The binder covers a mostly helical patch, edged by loops, on an Alteromonas protein that contains a methylated-DNA-[protein]-cysteine S-methyltransferase DNA-binding domain. The binder is a nanobody, numbered sequentially along its chain rather than by an antibody scheme.

Target sequence: MNWEDTLIKIQNDVPPGKVTTYKEIALWAFGNPMGTQAVTAMLKAAVSAEPTNALLTNRVIPESGKLADPNGQVSQLLDEGVPMHNGVVDMKRASIVRF

Starting nanobody: DVQLQESGGGSVQAGGSLTLSCTASGLVTRIGPMGWYRQAPGKERELIATIFSGGITLYKDSVQGRFIITRDNTGDNTKSTVTLQMNRLKPEDTAVYYCNTNARGSPRPTWGQGTRVTVSS

Predicted structure:
Amino acid sequence: MNWEDTLIKIQNDVPPGKVTTYKEIALWAFGNPMGTQAVTAMLKAAVSAEPTNALLTNRVIPESGKLADPNGQVSQLLDEGVPMHNGVVDMKRASIVRF
Amino acid sequence: DVQLQESGGGSVQAGGSLTLSCTASGLVTRIGPMGWYRQAPGKERELIATIFSGGITLYKDSVQGRFIITRDNTGDNTKSTVTLQMNRLKPEDTAVYYCNTNARGSPRPTWGQGTRVTVSS
């Protein structure tokens, strides 16, 4: 599983206004929810290879909803209508995609 | 929903400049992210630049430093105009350029009809 396959999955299943989590990506990509560090590394590689890939990777968030905001993530998710308070996604109200 | 109006485009020689403009309007709906995609003949449509309502930008690496996206929001963000200034154009920039946006909270994007840019060597 490479980052290109993961970006295609996000493009198809996680449209603007929705988010998914590193845990959900780990489950889908590796069959193991404990693989979130590998997902993080894979998504960072995607953005390093092409900065506009951040448009897709910004929709992947931690289970806590706390955003590191490295590539305009807060601005993007606010624009897309993701419910947030003070840069933290409201995980009770957000539309979270499971694969 | 959101309505888009594109303008600009045309033909230039390599090294030249062009400006594209796109205005997105919602009646009571705030305009979310806005961006430009392009599609060269025989190639897939690709994102080249996006700008969020707060002014933060993302650029495709191949256009970074040559293209400048700017955004002007009016009417409490129910109308937004983005401008793409394309400098030092190369023949490989030849494509149809599409404006894209979403209303805030909408999963359905709105696409412009496309604006042709031709760069001759």

At the outset, the nanobody's CDR2 lies across target Leu55, Gly72, Ser75 and Gln76, while CDR1 and CDR2 both meet target Asp79. CDR3 reaches target Leu78 and Glu80, and framework Lys60 forms a salt bridge with target Glu50.

Every structure and every statement about binding here comes from computation, not measurement. All substitutions are in the nanobody, and each round is compared with the parent sequence, the best design up to that point.

## Round 1

What does Arg30→Gly/Gly54→Ser do? It is predicted to improve binding, and becomes the parent sequence. In CDR2, Ser54 hydrogen-bonds to target Ser75, where glycine had no lasting contact. Binder Phe52 also settles against target Gly72, though Arg104 loses its bond to the backbone of target Leu78. CDR1 position 30 makes no stable contact either way, so the new hydroxyl is the likelier contributor.

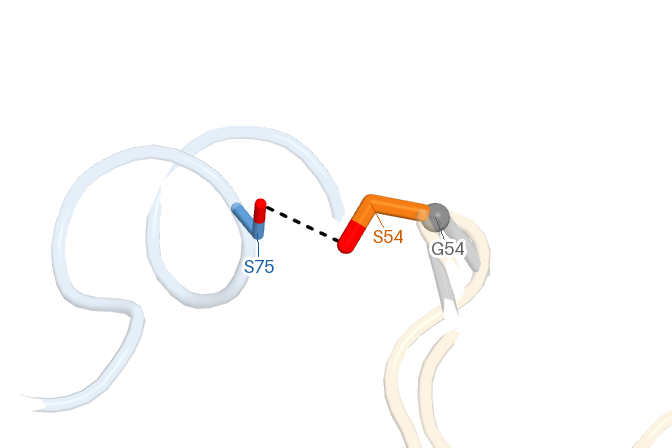
Gly54→Ser is shown beside target Ser75, with the old side chain in gray, the new one in orange and the target in blue. In every panel, a dashed line is a polar contact in that particular model; the text counts only contacts that most of the models share.

## Round 2

How does Pro33→His/Phe52→His/Ile56→Ser fare? Computed binding goes down sharply, and no reliable pose emerges. In the parent sequence, Pro33 rests on target Asp79, Ile56 on Gly72, and Phe52 spans Leu55, Gly72, Ser75 and Gln76. Making all three more polar may remove too much nonpolar packing.

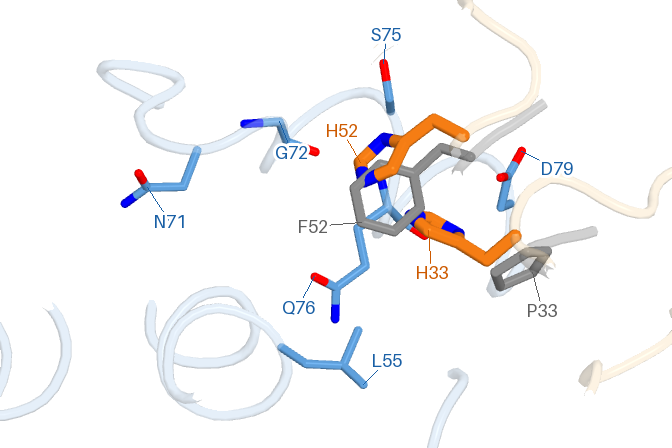
Phe52→His and Pro33→His are overlaid on the parent's pose near target Leu55, Gln76 and Asp79.

## Round 3

What follows from Phe52→Tyr/Arg104→Pro? The modelled interface deteriorates badly, leaving the nanobody's placement uncertain. Tyrosine adds a hydroxyl to a ring already packed against the target, while proline constrains CDR3 and removes the arginine that lay on target Asp79. Either could be responsible.

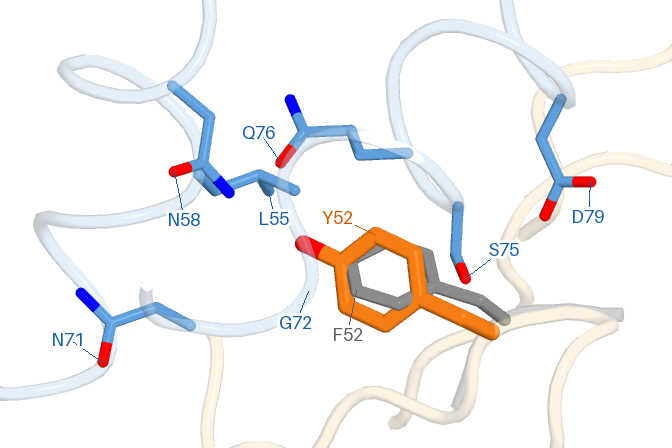
Phe52→Tyr is overlaid on the parent's pose among target Leu55, Gly72, Ser75 and Gln76.

## Round 4

And Ser54→Gln/Leu58→Thr? This variant is predicted to bind much more weakly and has no dependable pose. Glutamine may be too long to reproduce serine's bond to target Ser75, and threonine offers less nonpolar surface where CDR2's Leu58 met target Ala54.

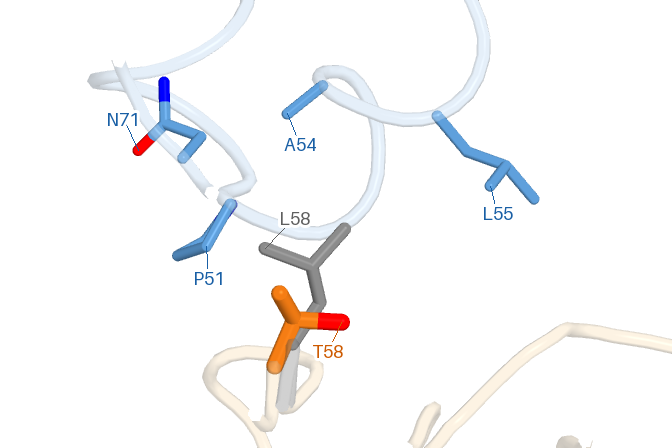
Leu58→Thr is overlaid on the parent's pose near target Pro51, Ala54 and Leu55.

## Round 5

What happens with Phe52→Val/Ser53→Ala? The pair is predicted to destabilize the complex severely, and no clear docking remains. Valine covers far less surface than the ring, and alanine lacks the hydroxyl with which Ser53 bonded to target Asp79. Both losses plausibly matter.

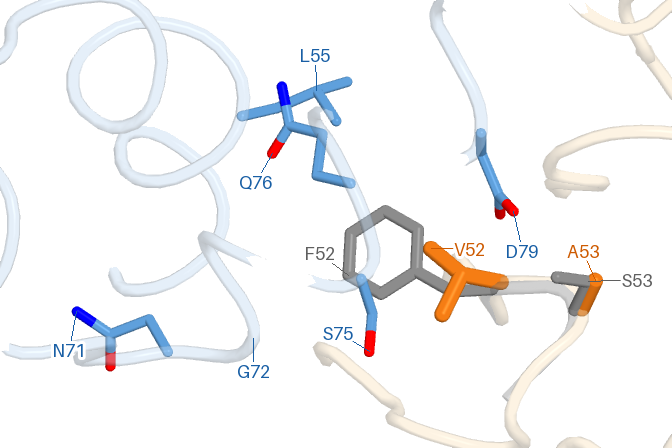
Phe52→Val and Ser53→Ala are overlaid on the parent's pose near target Ser75, Gln76 and Asp79.

## Round 6

What is the effect of Arg104→Lys/Gly105→Ala in CDR3? Computed binding drops steeply. Arginine lay against target Asp79, whereas lysine only grazes Pro16. Alanine loses glycine's light contacts with target Asp79, Glu80 and Gly81, and binder Leu58 leaves target Ala54. Keeping the positive charge is not enough here, perhaps because the loop needs glycine's flexibility.

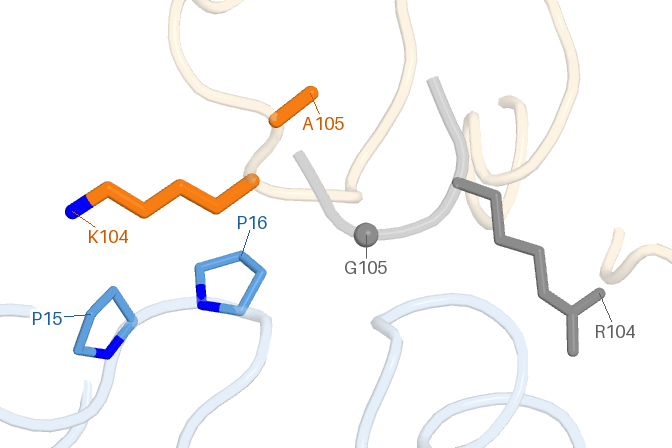
Arg104→Lys and Gly105→Ala appear near target Pro15 and Pro16, with the parent overlaid on the new pose.

## Round 7

Where does Pro33→Thr/Thr50→Leu lead? The modelled interface improves, and this becomes the parent sequence. Proline merely rested on target Asp79, but threonine hydrogen-bonds to it through both backbone and side chain, using donors that proline lacks. In CDR2, Leu50 packs against target Leu55, which threonine scarcely reached.

Binder Asn102 also gains a bond to the backbone of target Asp79, and Pro107 meets target Pro16, while Phe52 and Leu58 lose their packing on target Leu55 and Ala54, respectively. Both substitutions suit their neighbors, so the credit cannot be divided.

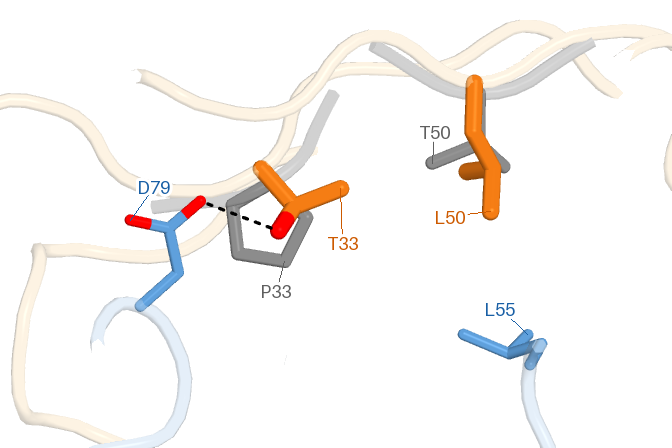
Pro33→Thr and Thr50→Leu are shown with target Asp79 and Leu55.

## Round 8

How does the complex respond to Phe52→Met/Ser106→Pro? It is predicted to be destabilized. Methionine keeps the ring's contacts with target Gly72, Ser75 and Gln76, but Pro106 loses serine's light touch on Asp79 and Glu80. Binder Asn102, Arg104 and Gly105 all lose polar links to target Asp79, suggesting that proline reshapes CDR3. Binder Asp61 also approaches the like-charged target Glu50, and new packing on target Pro51 and Glu80 does not compensate.

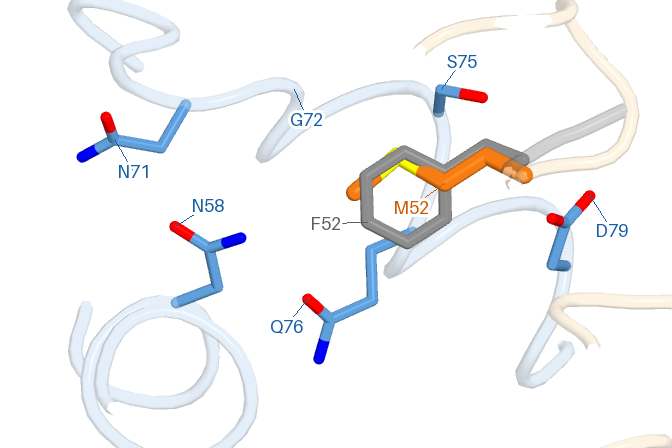
Phe52→Met is shown against target Gly72, Ser75 and Gln76.

## Round 9

What comes of Gly32→Ser/Phe52→Gln/Ser54→Asn? The set is predicted to impair binding greatly, with no trustworthy pose. It adds a side chain in CDR1 beside target Asp79, replaces the packed ring with an amide, and enlarges the partner of target Ser75. Their separate costs are unknown.

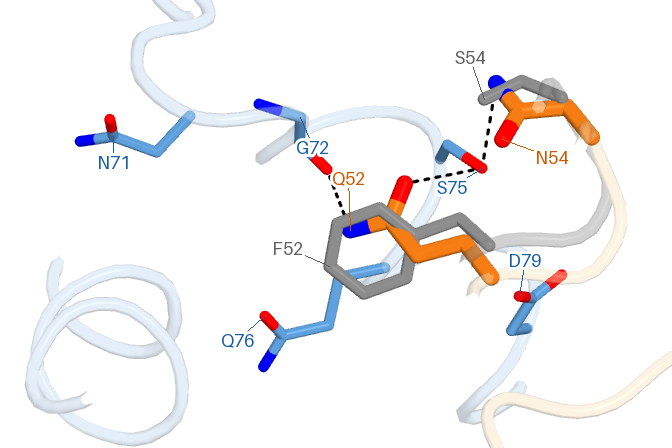
Phe52→Gln and Ser54→Asn are shown near target Gly72, Ser75 and Gln76.

## Round 10

What about Leu58→Gly/Tyr59→Asp/Arg104→Leu? Computed binding falls far, and the pose is unresolved. Leu58 and Tyr59 lightly brushed the target around Pro51, and an aspartate here might repel target Glu50. Leucine also cannot form Arg104's salt bridge with target Asp79.

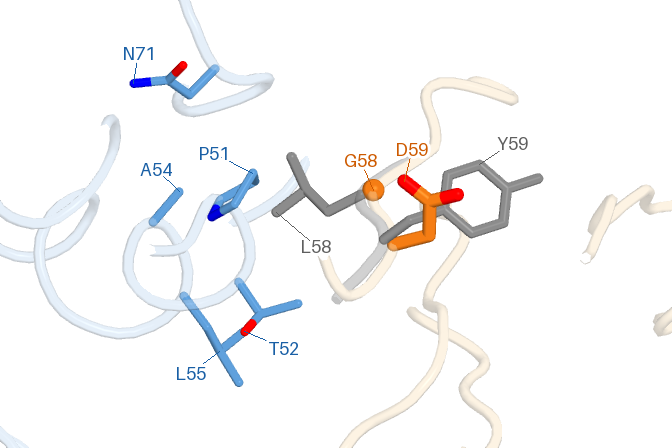
Tyr59→Asp and Leu58→Gly are shown near target Pro51, Thr52 and Ala54.

## Round 11

How does Gly32→Lys/Tyr59→Ile turn out? The nanobody is predicted to bind far more weakly, without a settled position. Both original residues touched the target only lightly, so contacts explain little. Lysine could complement target Asp79 in charge, but position 32 may lack room for it.

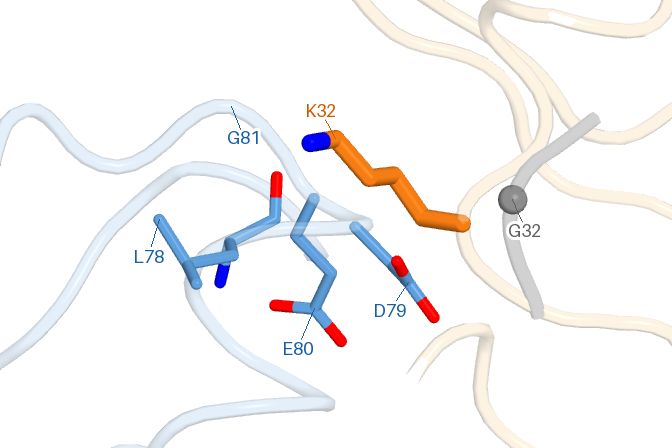
Gly32→Lys is overlaid on the parent's pose near target Leu78, Asp79 and Glu80.

## Round 12

What does Gly32→Phe/Leu58→Ile bring? The modelled interface deteriorates markedly, and no convincing pose is found. Isoleucine keeps the nonpolar character of a residue that skimmed target Ala54 and Leu55. Replacing glycine with a ring beside target Asp79 is more drastic, though its effect is not isolated.

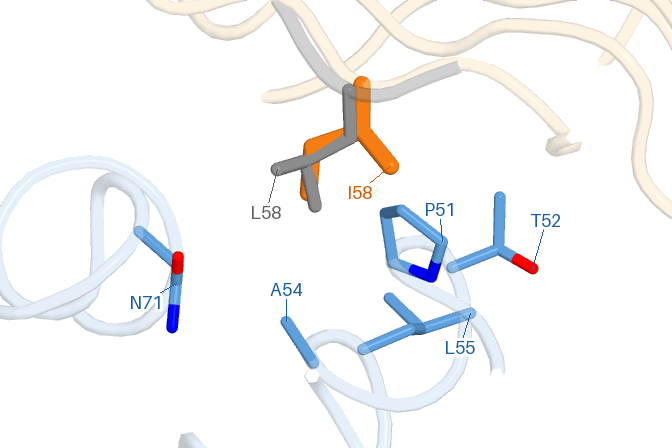
Leu58→Ile is overlaid on the parent's pose near target Pro51, Ala54 and Leu55.

## Round 13

What changes with Ile56→Leu/Arg104→Asn? Computed binding goes down by a wide margin. Leucine only skims target Asn71 and Gly72, where isoleucine packed on Gly72. Asn104 trades the salt bridge with target Asp79 for a backbone hydrogen bond. Binder Asn102 and Gly105 lose their bonds to that aspartate and Pro107 leaves target Pro16, so CDR3 appears to loosen.

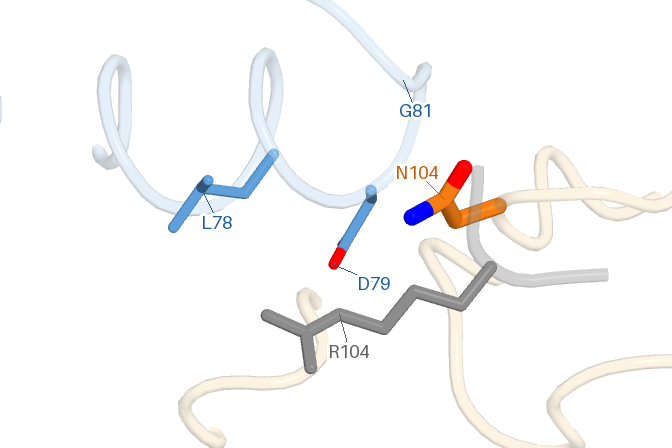
Arg104→Asn is shown with target Leu78, Asp79 and Gly81.

## Round 14

What results from Ser53→Asn/Gly105→Glu? The pair is predicted to impair binding heavily. Asn53 keeps both kinds of hydrogen bond to target Asp79 and adds packing, but Glu105 loses glycine's backbone bond to it. Binder Asn102, Arg104 and Pro107 also lose contacts, although Asp61 gains one with target Pro51. The damage centers on CDR3, consistent with a need for glycine at 105.

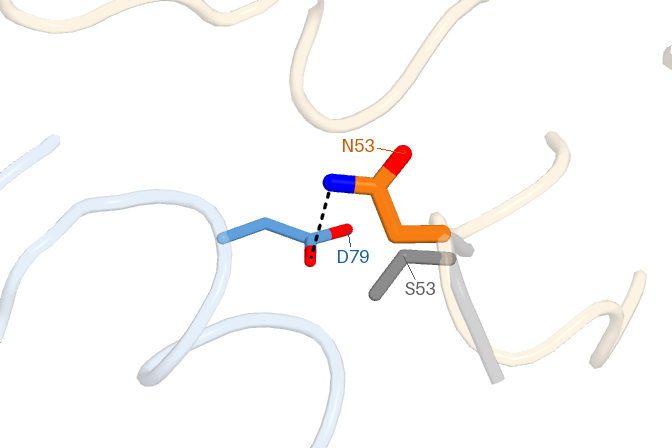
Ser53→Asn is shown beside target Asp79.

## Round 15

How does Ser53→Glu/Ala103→Tyr compare? It is predicted to bind more weakly. Glu53 retains the backbone bond to target Asp79 but replaces serine's side-chain bond with a nearby negative charge, which probably repels. Tyr103 in CDR3 only brushes Asp79, as alanine did. Binder Gly105 loses its bond there, while Arg104 gains one to the backbone of target Leu78.

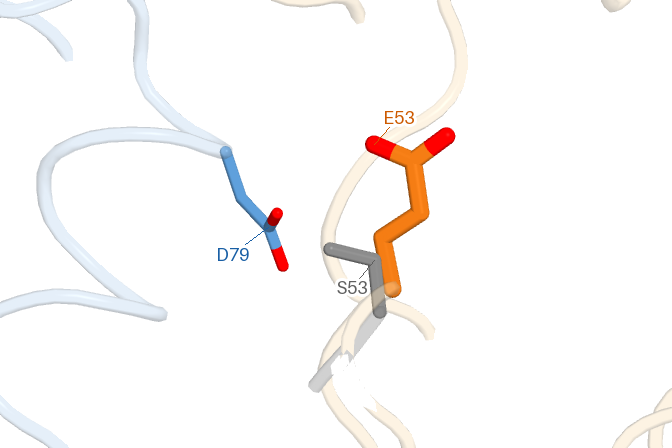
Ser53→Glu is shown next to target Asp79.

## Round 16

What does Gly32→Leu/Ser53→Arg/Ile56→Met do? It is predicted to destabilize the complex strongly, leaving no credible pose. Two small residues beside target Asp79 become bulky, and the side chain on target Gly72 changes shape. Crowding may outweigh any attraction between arginine and aspartate.

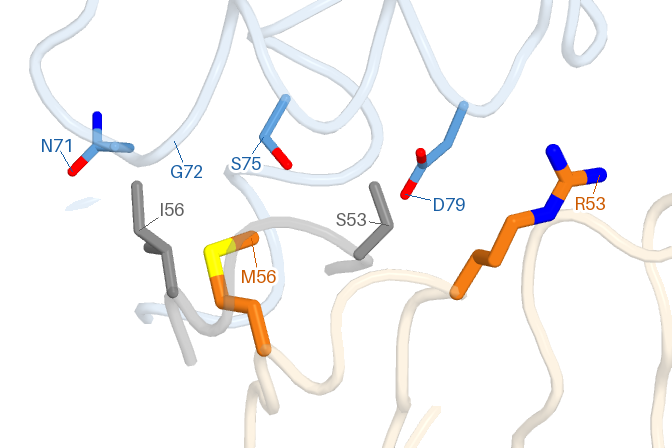
Ile56→Met and Ser53→Arg are shown near target Gly72, Ser75 and Asp79.

## Round 17

How does Gly30→Asp/Arg104→Tyr/Pro109→Ser fare? Computed binding goes up, making this the parent sequence. Tyr104 gives up the salt bridge and instead packs on target Leu78 and Asp79. Binder Ser54 adds a backbone bond to target Ser75, and Ser106 adds one to Asp79. Positions 30 and 109 make no lasting target contact before or after, so the broad ring is the likeliest contributor, although indirect effects remain possible.

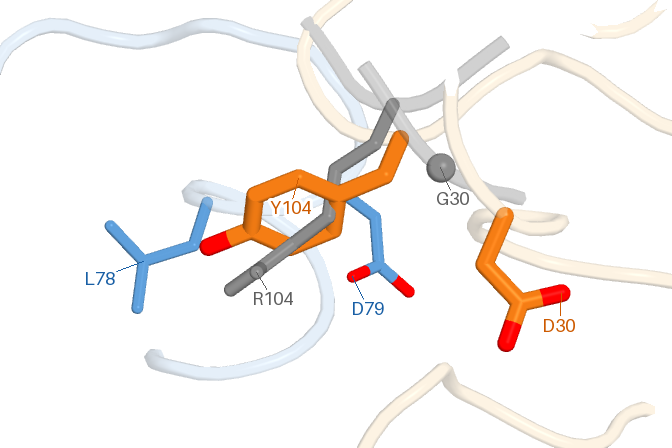
Arg104→Tyr and Gly30→Asp are shown with target Leu78 and Asp79.

## Round 18

What happens with Leu58→Phe/Asn102→Arg? The modelled interface deteriorates sharply, and the nanobody adopts a different pose. Phe58 packs on target Asn71 and Gly72, replacing leucine's light contacts. Arg102 in CDR3 lies on target Leu55, whereas asparagine bonded to the backbone of Asp79. The larger side chains may not fit the earlier arrangement.

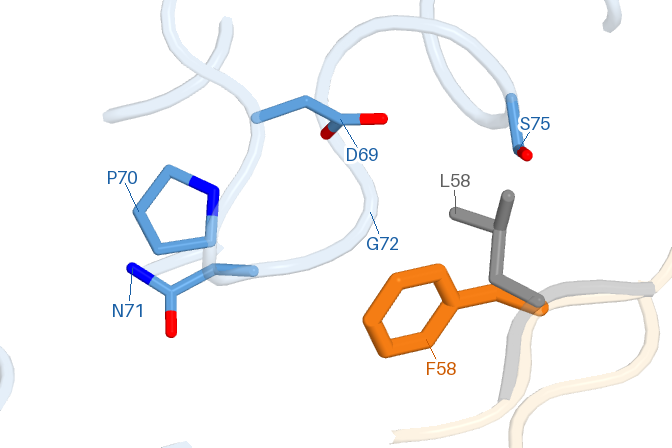
Leu58→Phe appears near target Asn71 and Gly72, with the parent overlaid on the new pose.

## What the target asks of a binder

The best design comes from round 17 and also carries the changes of rounds 1 and 7, with Asp replacing Gly at position 30. It has a confidently modelled interface and is predicted to bind much more tightly than the starting nanobody.

Final nanobody: DVQLQESGGGSVQAGGSLTLSCTASGLVTDIGTMGWYRQAPGKERELIALIFSSGITLYKDSVQGRFIITRDNTGDNTKSTVTLQMNRLKPEDTAVYYCNTNAYGSPRSTWGQGTRVTVSS

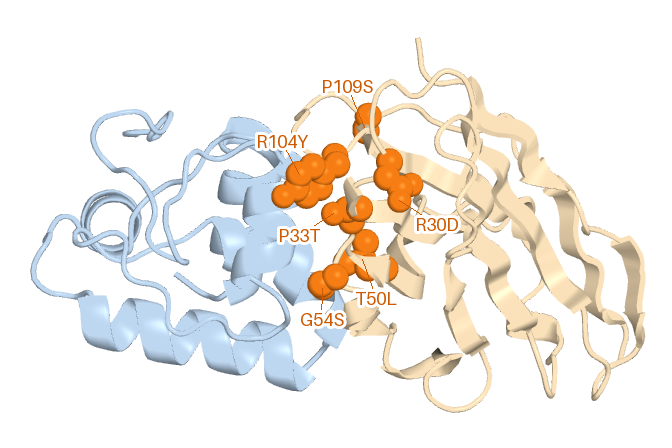
The final complex shows the target in pale blue, the binder in pale orange and the side chains that differ from the start as orange spheres.

The predictions favor surrounding target Asp79 with hydrogen bonds, from the small hydroxyl-bearing binder residues Thr33 and Ser53, from Asn102, and from the backbones of Gly105 and Ser106. Binder Tyr104 covers target Leu78 and Asp79 without needing a positive charge, and Ser54 supplies a short polar partner for target Ser75.

Elsewhere they favor nonpolar packing: binder Leu47 and Leu50 on target Leu55, Phe52 across Gly72, Ser75 and Gln76, Ile56 on Gly72, and Pro107 on Pro16. Framework Lys60 and Asp61 hold target Glu50 through a salt bridge and a backbone bond.

They disfavor adding side chains at binder Gly32 or Gly105, replacing Phe52 or Leu58, placing an acid at 53, and putting proline at 104 or 106. Because every substitution came with others, these cautions are inferences from combinations.